Designing a minibinder for a TonB family C-terminal domain

The site on this target, a TonB family C-terminal domain from Prevotella, mixes oily side chains, charged groups and loop backbone. Burying nonpolar surface is generally favorable, but a polar group stripped of water needs a new partner, and a small helical binder must balance the two. Every structure and outcome here is a computational prediction, and none comes from an assay.

Target sequence: MKKSTLTFLFLMSVFASIQAQTAGMPADTTKIYRVIDKMPQYPGGQGALRAFLVSNLHYPVIAEKSGVQGRVVMKFTVGKDGSIRNLSAADCKITDYDKKVFNRLTAGEQERLRKACAKGFAKEAVRVVRAMPKWEPAEMDGEKVDVAFSLPVSFRLK

Starting binder, 84 residues in three helices: MDEFEDELEGVLDAQFDNQYNALGSDNPRARRIVKRAYREFREDVEEEFKDLKDEYDEDELKDLFDELLDEFYEDMKRELRRRR

Predicted complex (target, then binder):
């Protein structure tokens, strides 16, 4: 399937869904929408963010030895001063593992290993996000505002 | 491929959260409608994923999804503003 066909199908599906769902929306009164004009951004944009993560993310030893890969979604507030606040790790998911290592473990040992790896991933993701420079804050109507942000951090073995 | 699918799920979840937070509506019915629209968009992406993975590498897929999510956000903003 060609890229343009895939893009068209997604746009059509999304547009139809938006129209169907918004038909019953109540009329605006005084505070219906606070539409963010600029999203918060790592300084230098997505490319700089990816480069920072590649350069600074350390693989937890227990996960590396077990062939375990995963993903952590970091949640935080980007303040209008660019600071990162209220940092937490959420939705840590194991996405792959070495089946030879896991097949030799009991079910209880597998669960303990998964939990230990998830903890290791979360701890490292917290460290890396705390090491970031100040972000470019979100803007609404020309004003800098606080906004909640979610950042996925992936751990993959190559 | 399952590991890439799981990684993509997390990227889509984070992007949906970010754009949902950016819309900032205090009206609970509007929030439910927006959340449902994002859920349906996510389901459409997942349904098409098997075809996408045959046509694109991982970097291309991430760029495509970023572009589609940006278009979705702009369309949602336009629709919500139109309903004032």

Each mutant is made from the incumbent, the best design so far, and compared with it. Substitutions are always in the binder. The first incumbent is the starting design, which cannot be placed reliably on the target.

1. Q: What do Leu52→Ala in helix 2 and Glu79→Gln in helix 3 do? A: Predicted binding is about the same, and the starting design stays. Ala52 only grazes target Leu6, while Gln79 rests against target Thr22. Without a reliable starting pose, there are no earlier contacts to compare.

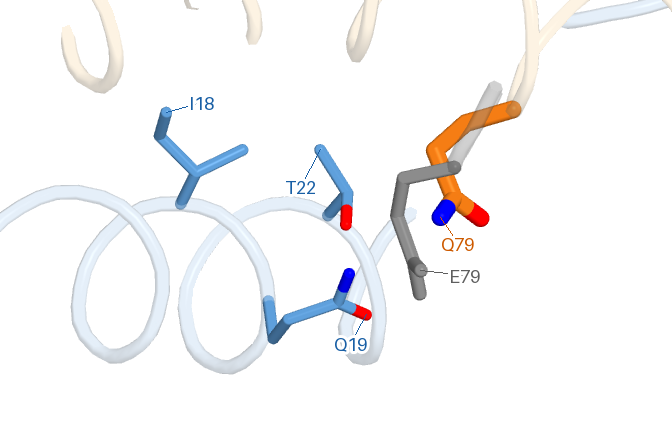
Glu79→Gln, with the old side chain gray, the new one orange, and target Ile18, Gln19 and Thr22 blue. Each close-up shows one of several predicted models, with close polar atoms joined by dashes; the description keeps to bonds found in a majority of the models.

2. Q: What if Glu79→Gln comes with Ala30→Trp and Ala37→Gln in helix 2? A: The mutant ranks worse. Two small alanines give way to larger side chains, but neither design has a dependable placement, so contacts cannot explain the decline.

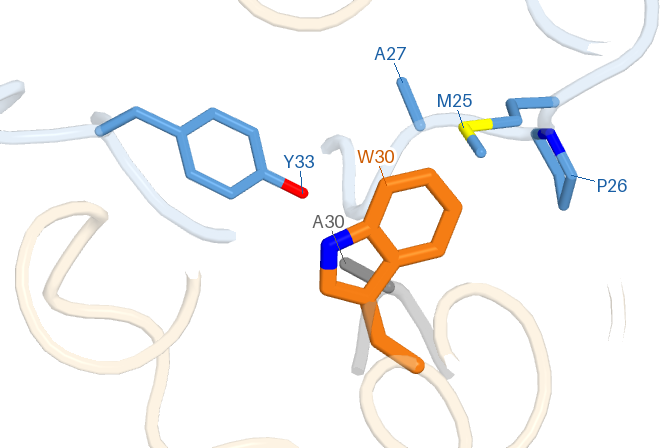
Ala30→Trp near target Met25, Pro26, Ala27 and Tyr33, with the old binder overlaid on the new pose.

3. Q: How do Met76→Ile and Leu80→Gln, both in helix 3, fare? A: They are predicted to impair binding. One adds branching next to the backbone, and the other turns an oily side chain polar. The pose remains uncertain, as does the cause.

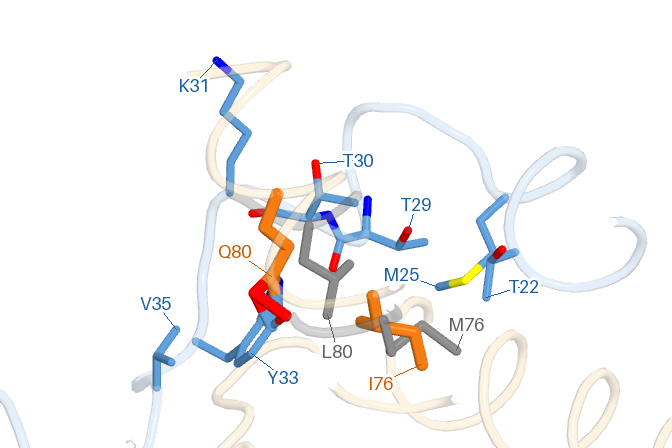
Leu80→Gln and Met76→Ile near target Thr22, Met25, Tyr33 and Val35, with the old binder overlaid on the new pose.

4. Q: What follows from Ser25→Val in a loop, Ala30→Val in helix 2 and Arg81→Tyr in helix 3? A: The calculation disfavors them. All three make the binder less polar, yet no trustworthy interface emerges to interpret.

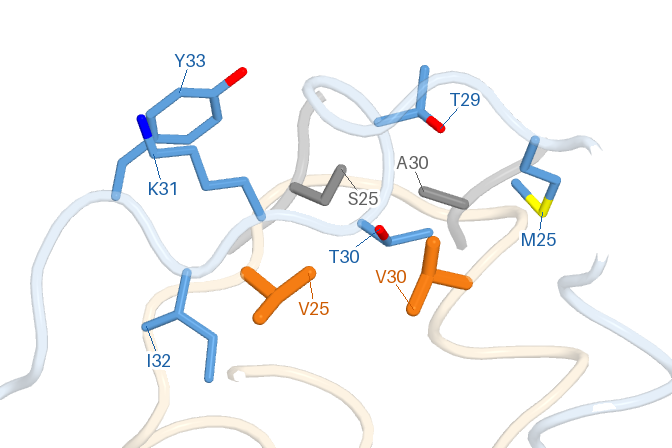
Ala30→Val and Ser25→Val near target Met25, Lys31, Ile32 and Tyr33.

5. Q: What about Phe4→Tyr and Glu9→Pro in helix 1, with Arg36→Ala in helix 2? A: Predicted affinity decreases. Proline lacks the backbone hydrogen that a helix uses for bonding and may disturb helix 1, but it is not tested alone and the pose is unresolved.

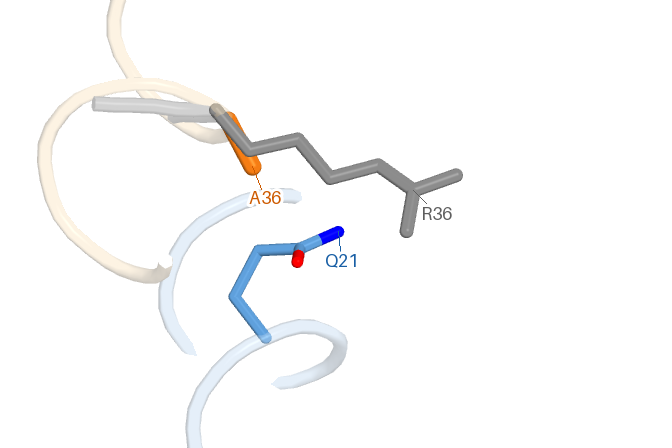
Arg36→Ala near target Gln21.

6. Q: How does the binder respond to Ile33→Lys in helix 2, with Glu60→Ser and Met76→Tyr in helix 3? A: It becomes a poorer predicted binder. Its net charge is less negative, but there is again no credible placement to link chemistry to outcome.

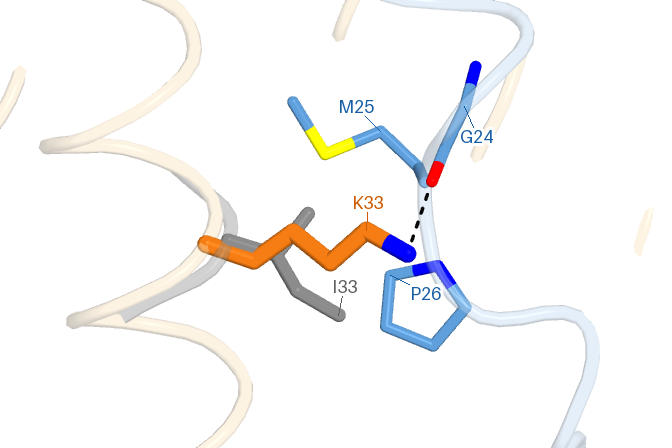
Ile33→Lys near target Gly24, Met25 and Pro26, with the old binder overlaid on the new pose.

7. Q: What is the effect of Asn18→Arg in helix 1 and Lys77→Arg in helix 3? A: This pair ranks worse than the starting design. Arginine can offer salt bridges and hydrogen bonds, but the model settles on no partners for either.

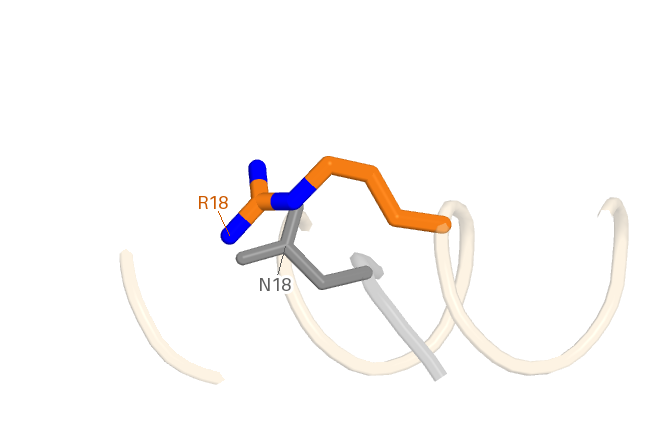
Asn18→Arg, with the old binder overlaid on the new pose and no target residue near enough to draw.

8. Q: What happens with Phe72→Val, Met76→Leu and Arg83→Leu along helix 3? A: Predicted affinity increases greatly, and this mutant becomes the incumbent. The binder now has a defined pose, with Val72 against target Val14 and Leu76 against target Ile18. Leu83 nestles among target Thr22, Met25 and Tyr33, and its backbone hydrogen bonds to that of target Asp28. A stripe of aliphatic side chains plausibly suits the target's oily helix and adjoining loop, though no single substitution can take the credit.

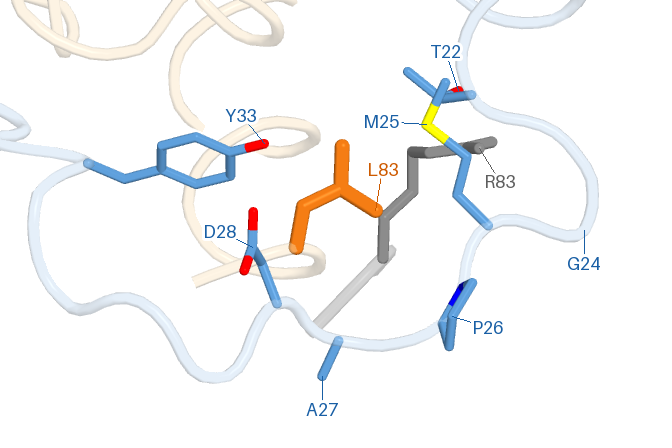
Arg83→Leu near target Thr22, Met25, Asp28 and Tyr33.

9. Q: How do Glu71→Ile, Asp75→Glu and Arg81→Met in helix 3 compare? A: They are disfavored by the calculation. Ile71 keeps the contact with target Leu11 and adds Phe15, while Glu75 keeps target Phe15, adds Ile18 and hydrogen bonds to Gln19. However, Met81 lies against target Val35 in place of a salt bridge to Asp37. Binder Glu7 also loses its salt bridge to target Arg156, which now sits near the like charge of binder Lys62. These electrostatic costs may outweigh the extra packing.

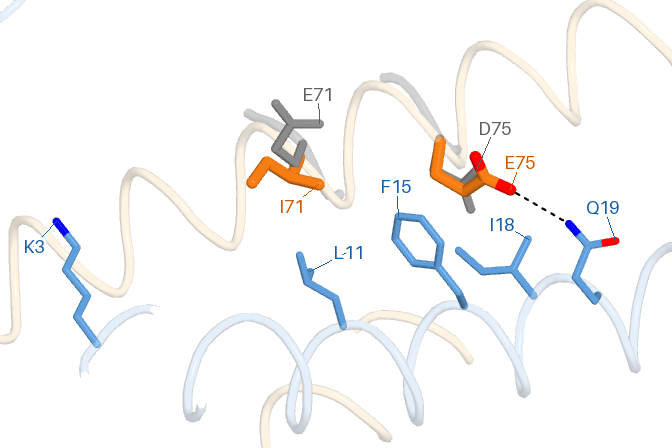
Asp75→Glu and Glu71→Ile near target Leu11, Phe15, Ile18 and Gln19.

10. Q: What comes of Glu3→Ser in helix 1, with Leu80→Phe and Leu83→Trp in helix 3? A: The mutant ranks far worse. Ser3 removes a repulsion with target Asp96 but gives up close packing there and on Arg156. Phe80, like the leucine, only brushes target Tyr33 and Val35. Trp83 keeps the same packing partners but loses the backbone bond to target Asp28, and the backbone bonds from binder Asp6 and Ile33 to target Arg71 and Gln21 also vanish. The larger rings may nudge the binder out of register.

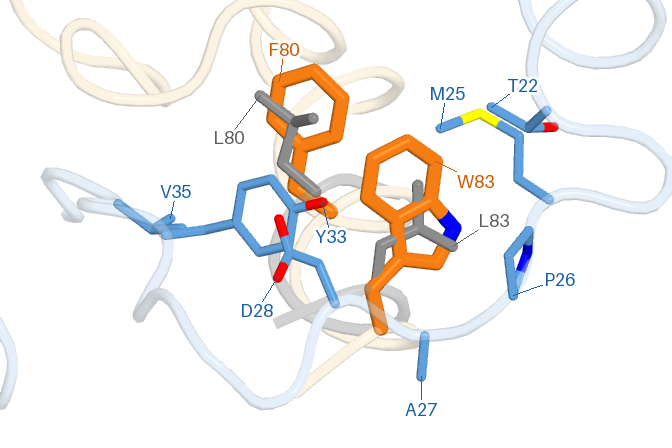
Leu83→Trp and Leu80→Phe near target Thr22, Met25, Asp28, Tyr33 and Val35.

11. Q: What do Ala14→Phe and Leu23→Tyr in helix 1 do alongside Arg84→Gln at the chain's end? A: They are predicted to impair binding severely, and the pose becomes unreliable. Ala14 sits against target Ser150 and Pro152 in the incumbent, where a ring may not fit. Arg84 lies on target Tyr33 and makes a salt bridge to Asp141 that glutamine cannot replace. Leu23 only skims target Arg34 and Val35. Crowding and lost charge pairing are both possible causes.

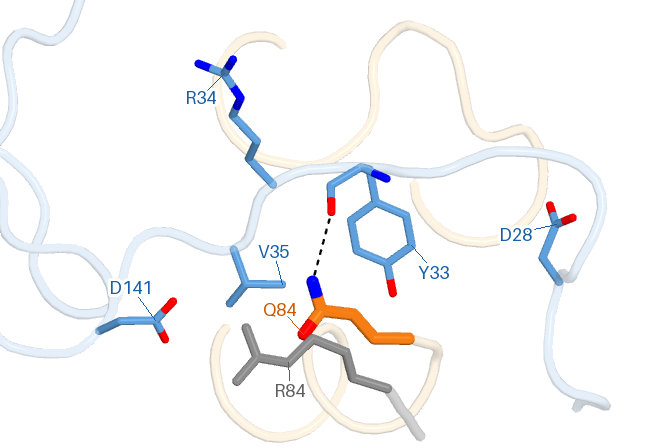
Arg84→Gln near target Asp28, Tyr33, Arg34, Val35 and Asp141.

12. Q: And Asn27→Val in the loop after helix 1, with Glu40→Met in helix 2? A: Predicted affinity decreases sharply. In the incumbent, Asn27 touches target Tyr33 and Glu40 touches target Ser17, whereas the mutant has no dependable placement. One or both positions may need polarity, although the contacts do not show why the loss is so large.

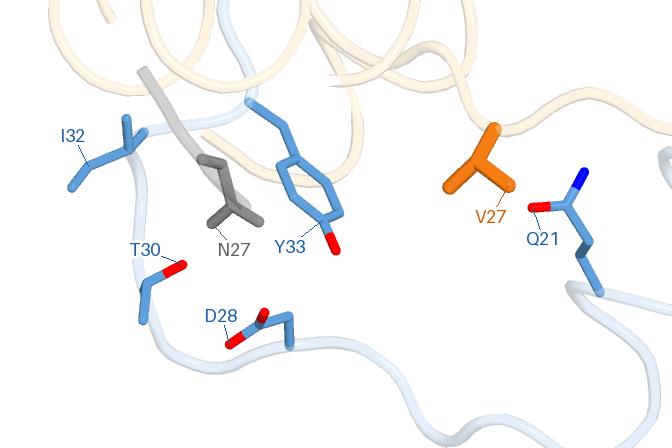
Asn27→Val near target Asp28, Thr30, Ile32 and Tyr33, with the mutant overlaid on the earlier pose.

13. Q: How does Lys62→Phe fare with the reversion Val72→Phe, both in helix 3? A: The mutant is a better predicted binder and becomes the incumbent. Phe62 lies against target Arg50 as the lysine did, and an aromatic ring may suit arginine better than another positive charge. Position 72 loses target Val14 and has no consistent partner in this model. Nearer the binder's first loop, Leu23 replaces Gly24 as the backbone partner of target Arg34 and gains target Tyr33, Asp26 reaches target Lys31, and backbone bonds to target Ile36 and Gln21 disappear. Neither substitution is isolated.

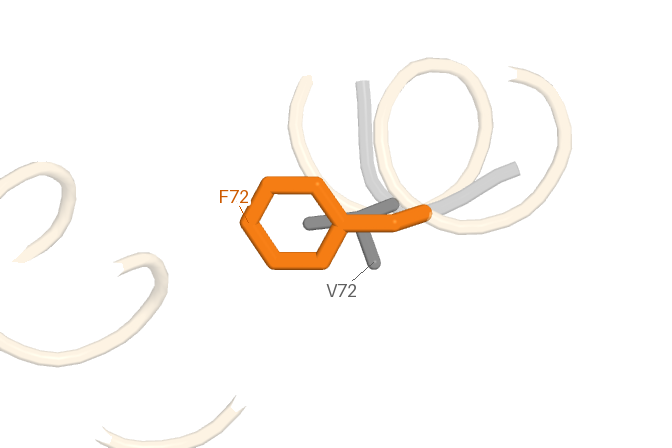
Val72→Phe, with the old binder overlaid on the new pose and no target residue near enough to draw.

14. Q: What results from Ala22→Phe and Leu23→Phe in helix 1, with Asp66→Glu in helix 3? A: The calculation strongly disfavors them. Phe22 spreads over target Ile36, Met39, Pro40, Val147 and Phe149, and position 23 moves from target Tyr33 to Val35. Both positions lose their backbone hydrogen bonds to target Arg34. Glu66 preserves the contact with target Gln46 and the salt bridge to Arg50, so suspicion falls on the rings, whose packing may not repay the lost backbone pairing.

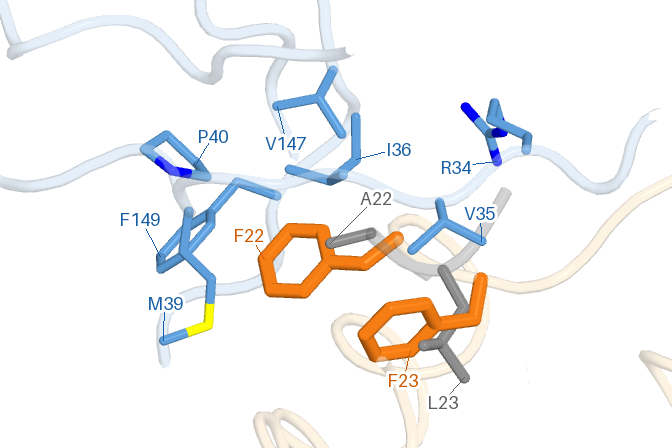
Ala22→Phe and Leu23→Phe near target Arg34, Val35, Ile36, Met39 and Phe149.

15. Q: Where do Arg36→Asn and Asp44→Glu in helix 2 leave the design? A: It ranks about level, and the incumbent stays. Neither original residue has a consistent partner. Asn36 hydrogen bonds to target Gln21, while the longer Glu44 reaches target Phe10 and Val14 and bonds to Ser13. Salt bridges to target Arg71 and Arg156 also appear, but binder Leu23 loses its hold on target Tyr33 and Arg34, so gains and losses may cancel.

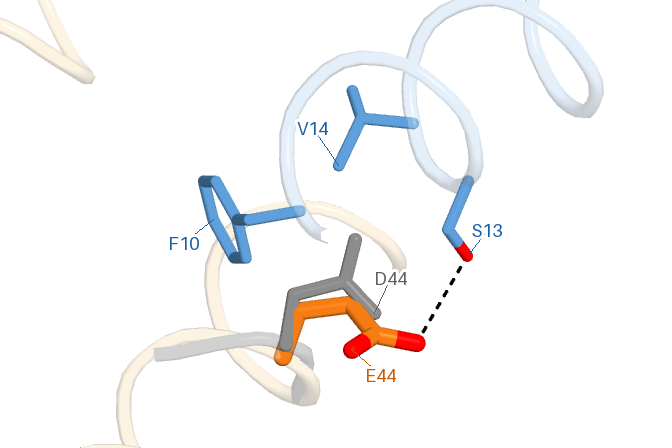
Asp44→Glu near target Phe10, Ser13 and Val14, with the old binder overlaid on the new pose.

16. Q: What is the effect of Arg32→Trp and Asp51→Glu in helix 2? A: Predicted affinity is essentially unchanged, and neither is kept. Arg32 has no lasting contact, whereas Trp32 covers target Thr22, Gly24, Met25 and Pro26 and hydrogen bonds to the Gly24 backbone. Binder Pro28 gains target Pro26 and Thr29, and position 51 stays unengaged. Added contact alone evidently does not ensure a better rank.

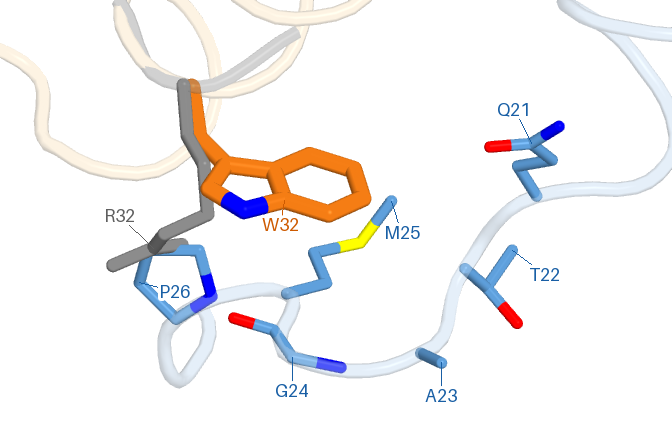
Arg32→Trp near target Thr22, Gly24, Met25 and Pro26, with the old binder overlaid on the new pose.

17. Q: What if Arg32→Trp comes with Val11→Ile and Gln15→Glu in helix 1? A: The combination is predicted to improve binding and becomes the incumbent. Trp32 now rests on target Gln21, while binder Arg36 and Glu40 gain packing on target Ile18 and Val14, respectively. Ile11 grazes target Arg50 as well as Pro152, and position 15 loses a faint contact with target Gln46. Helix 2 may sit better on the target's helix, but Trp32 brings no gain in the previous mutant and cannot be credited alone.

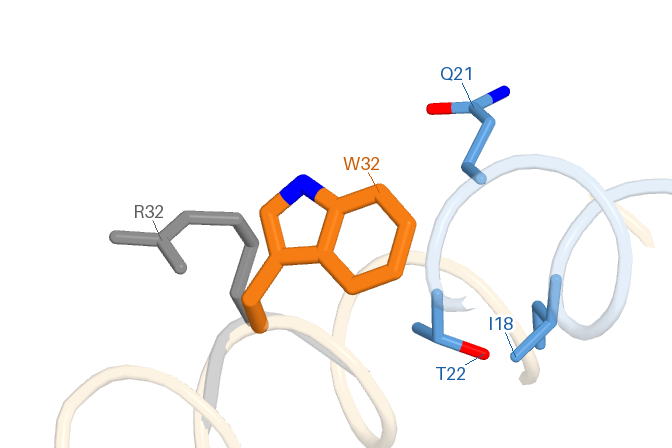
Arg32→Trp near target Ile18, Gln21 and Thr22, with the old binder overlaid on the new pose.

The best design is mutant 17, which ranks far better than the start and has a confidently predicted interface. It carries Val11→Ile, Gln15→Glu, Arg32→Trp, Lys62→Phe, Met76→Leu and Arg83→Leu.

Final sequence: MDEFEDELEGILDAEFDNQYNALGSDNPRARWIVKRAYREFREDVEEEFKDLKDEYDEDELFDLFDELLDEFYEDLKRELRRLR

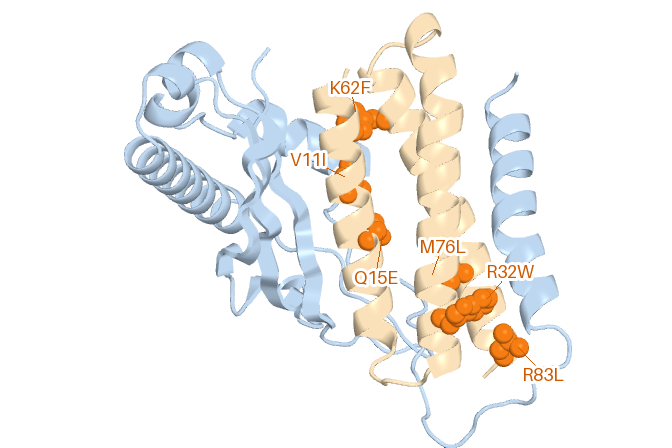
The whole final complex, with the target pale blue, the binder pale orange and side chains that differ from the start as orange spheres.

The predictions favor a binder that covers the target's oily helix with a largely nonpolar face. In the final model, binder Leu68, Phe72 and Leu76 lie along target Phe10, Leu11 and Phe15, and Leu83 meets target Thr22. From helix 2, Trp32, Ile33 and Arg36 cover target Ile18 and Gln21. Position 72 accepts valine or phenylalanine.

They also favor backbone hydrogen bonds with the target loop from Lys31 to Arg34, made with modestly sized binder residues at Ala22, Leu23, Ser25 and Asn27. Binder Ala14 and Asn18 fit against the target strand around Ser150. Complementary charges surround these patches: binder Glu7 with target Arg156, Asp66 with target Arg50, and Arg81 with target Asp37. The uncharged ring of binder Phe62 also lies beside target Arg50.

The predictions disfavor combinations that put large rings at binder positions 14, 22, 23, 80 or 83, remove the positive charge at 81 or 84, or make 27 and 40 nonpolar. Because these substitutions come in groups, each preference is an inference. Overall, the calculation tends not to reward extra packing that costs salt bridges or the backbone pairing with target Arg34.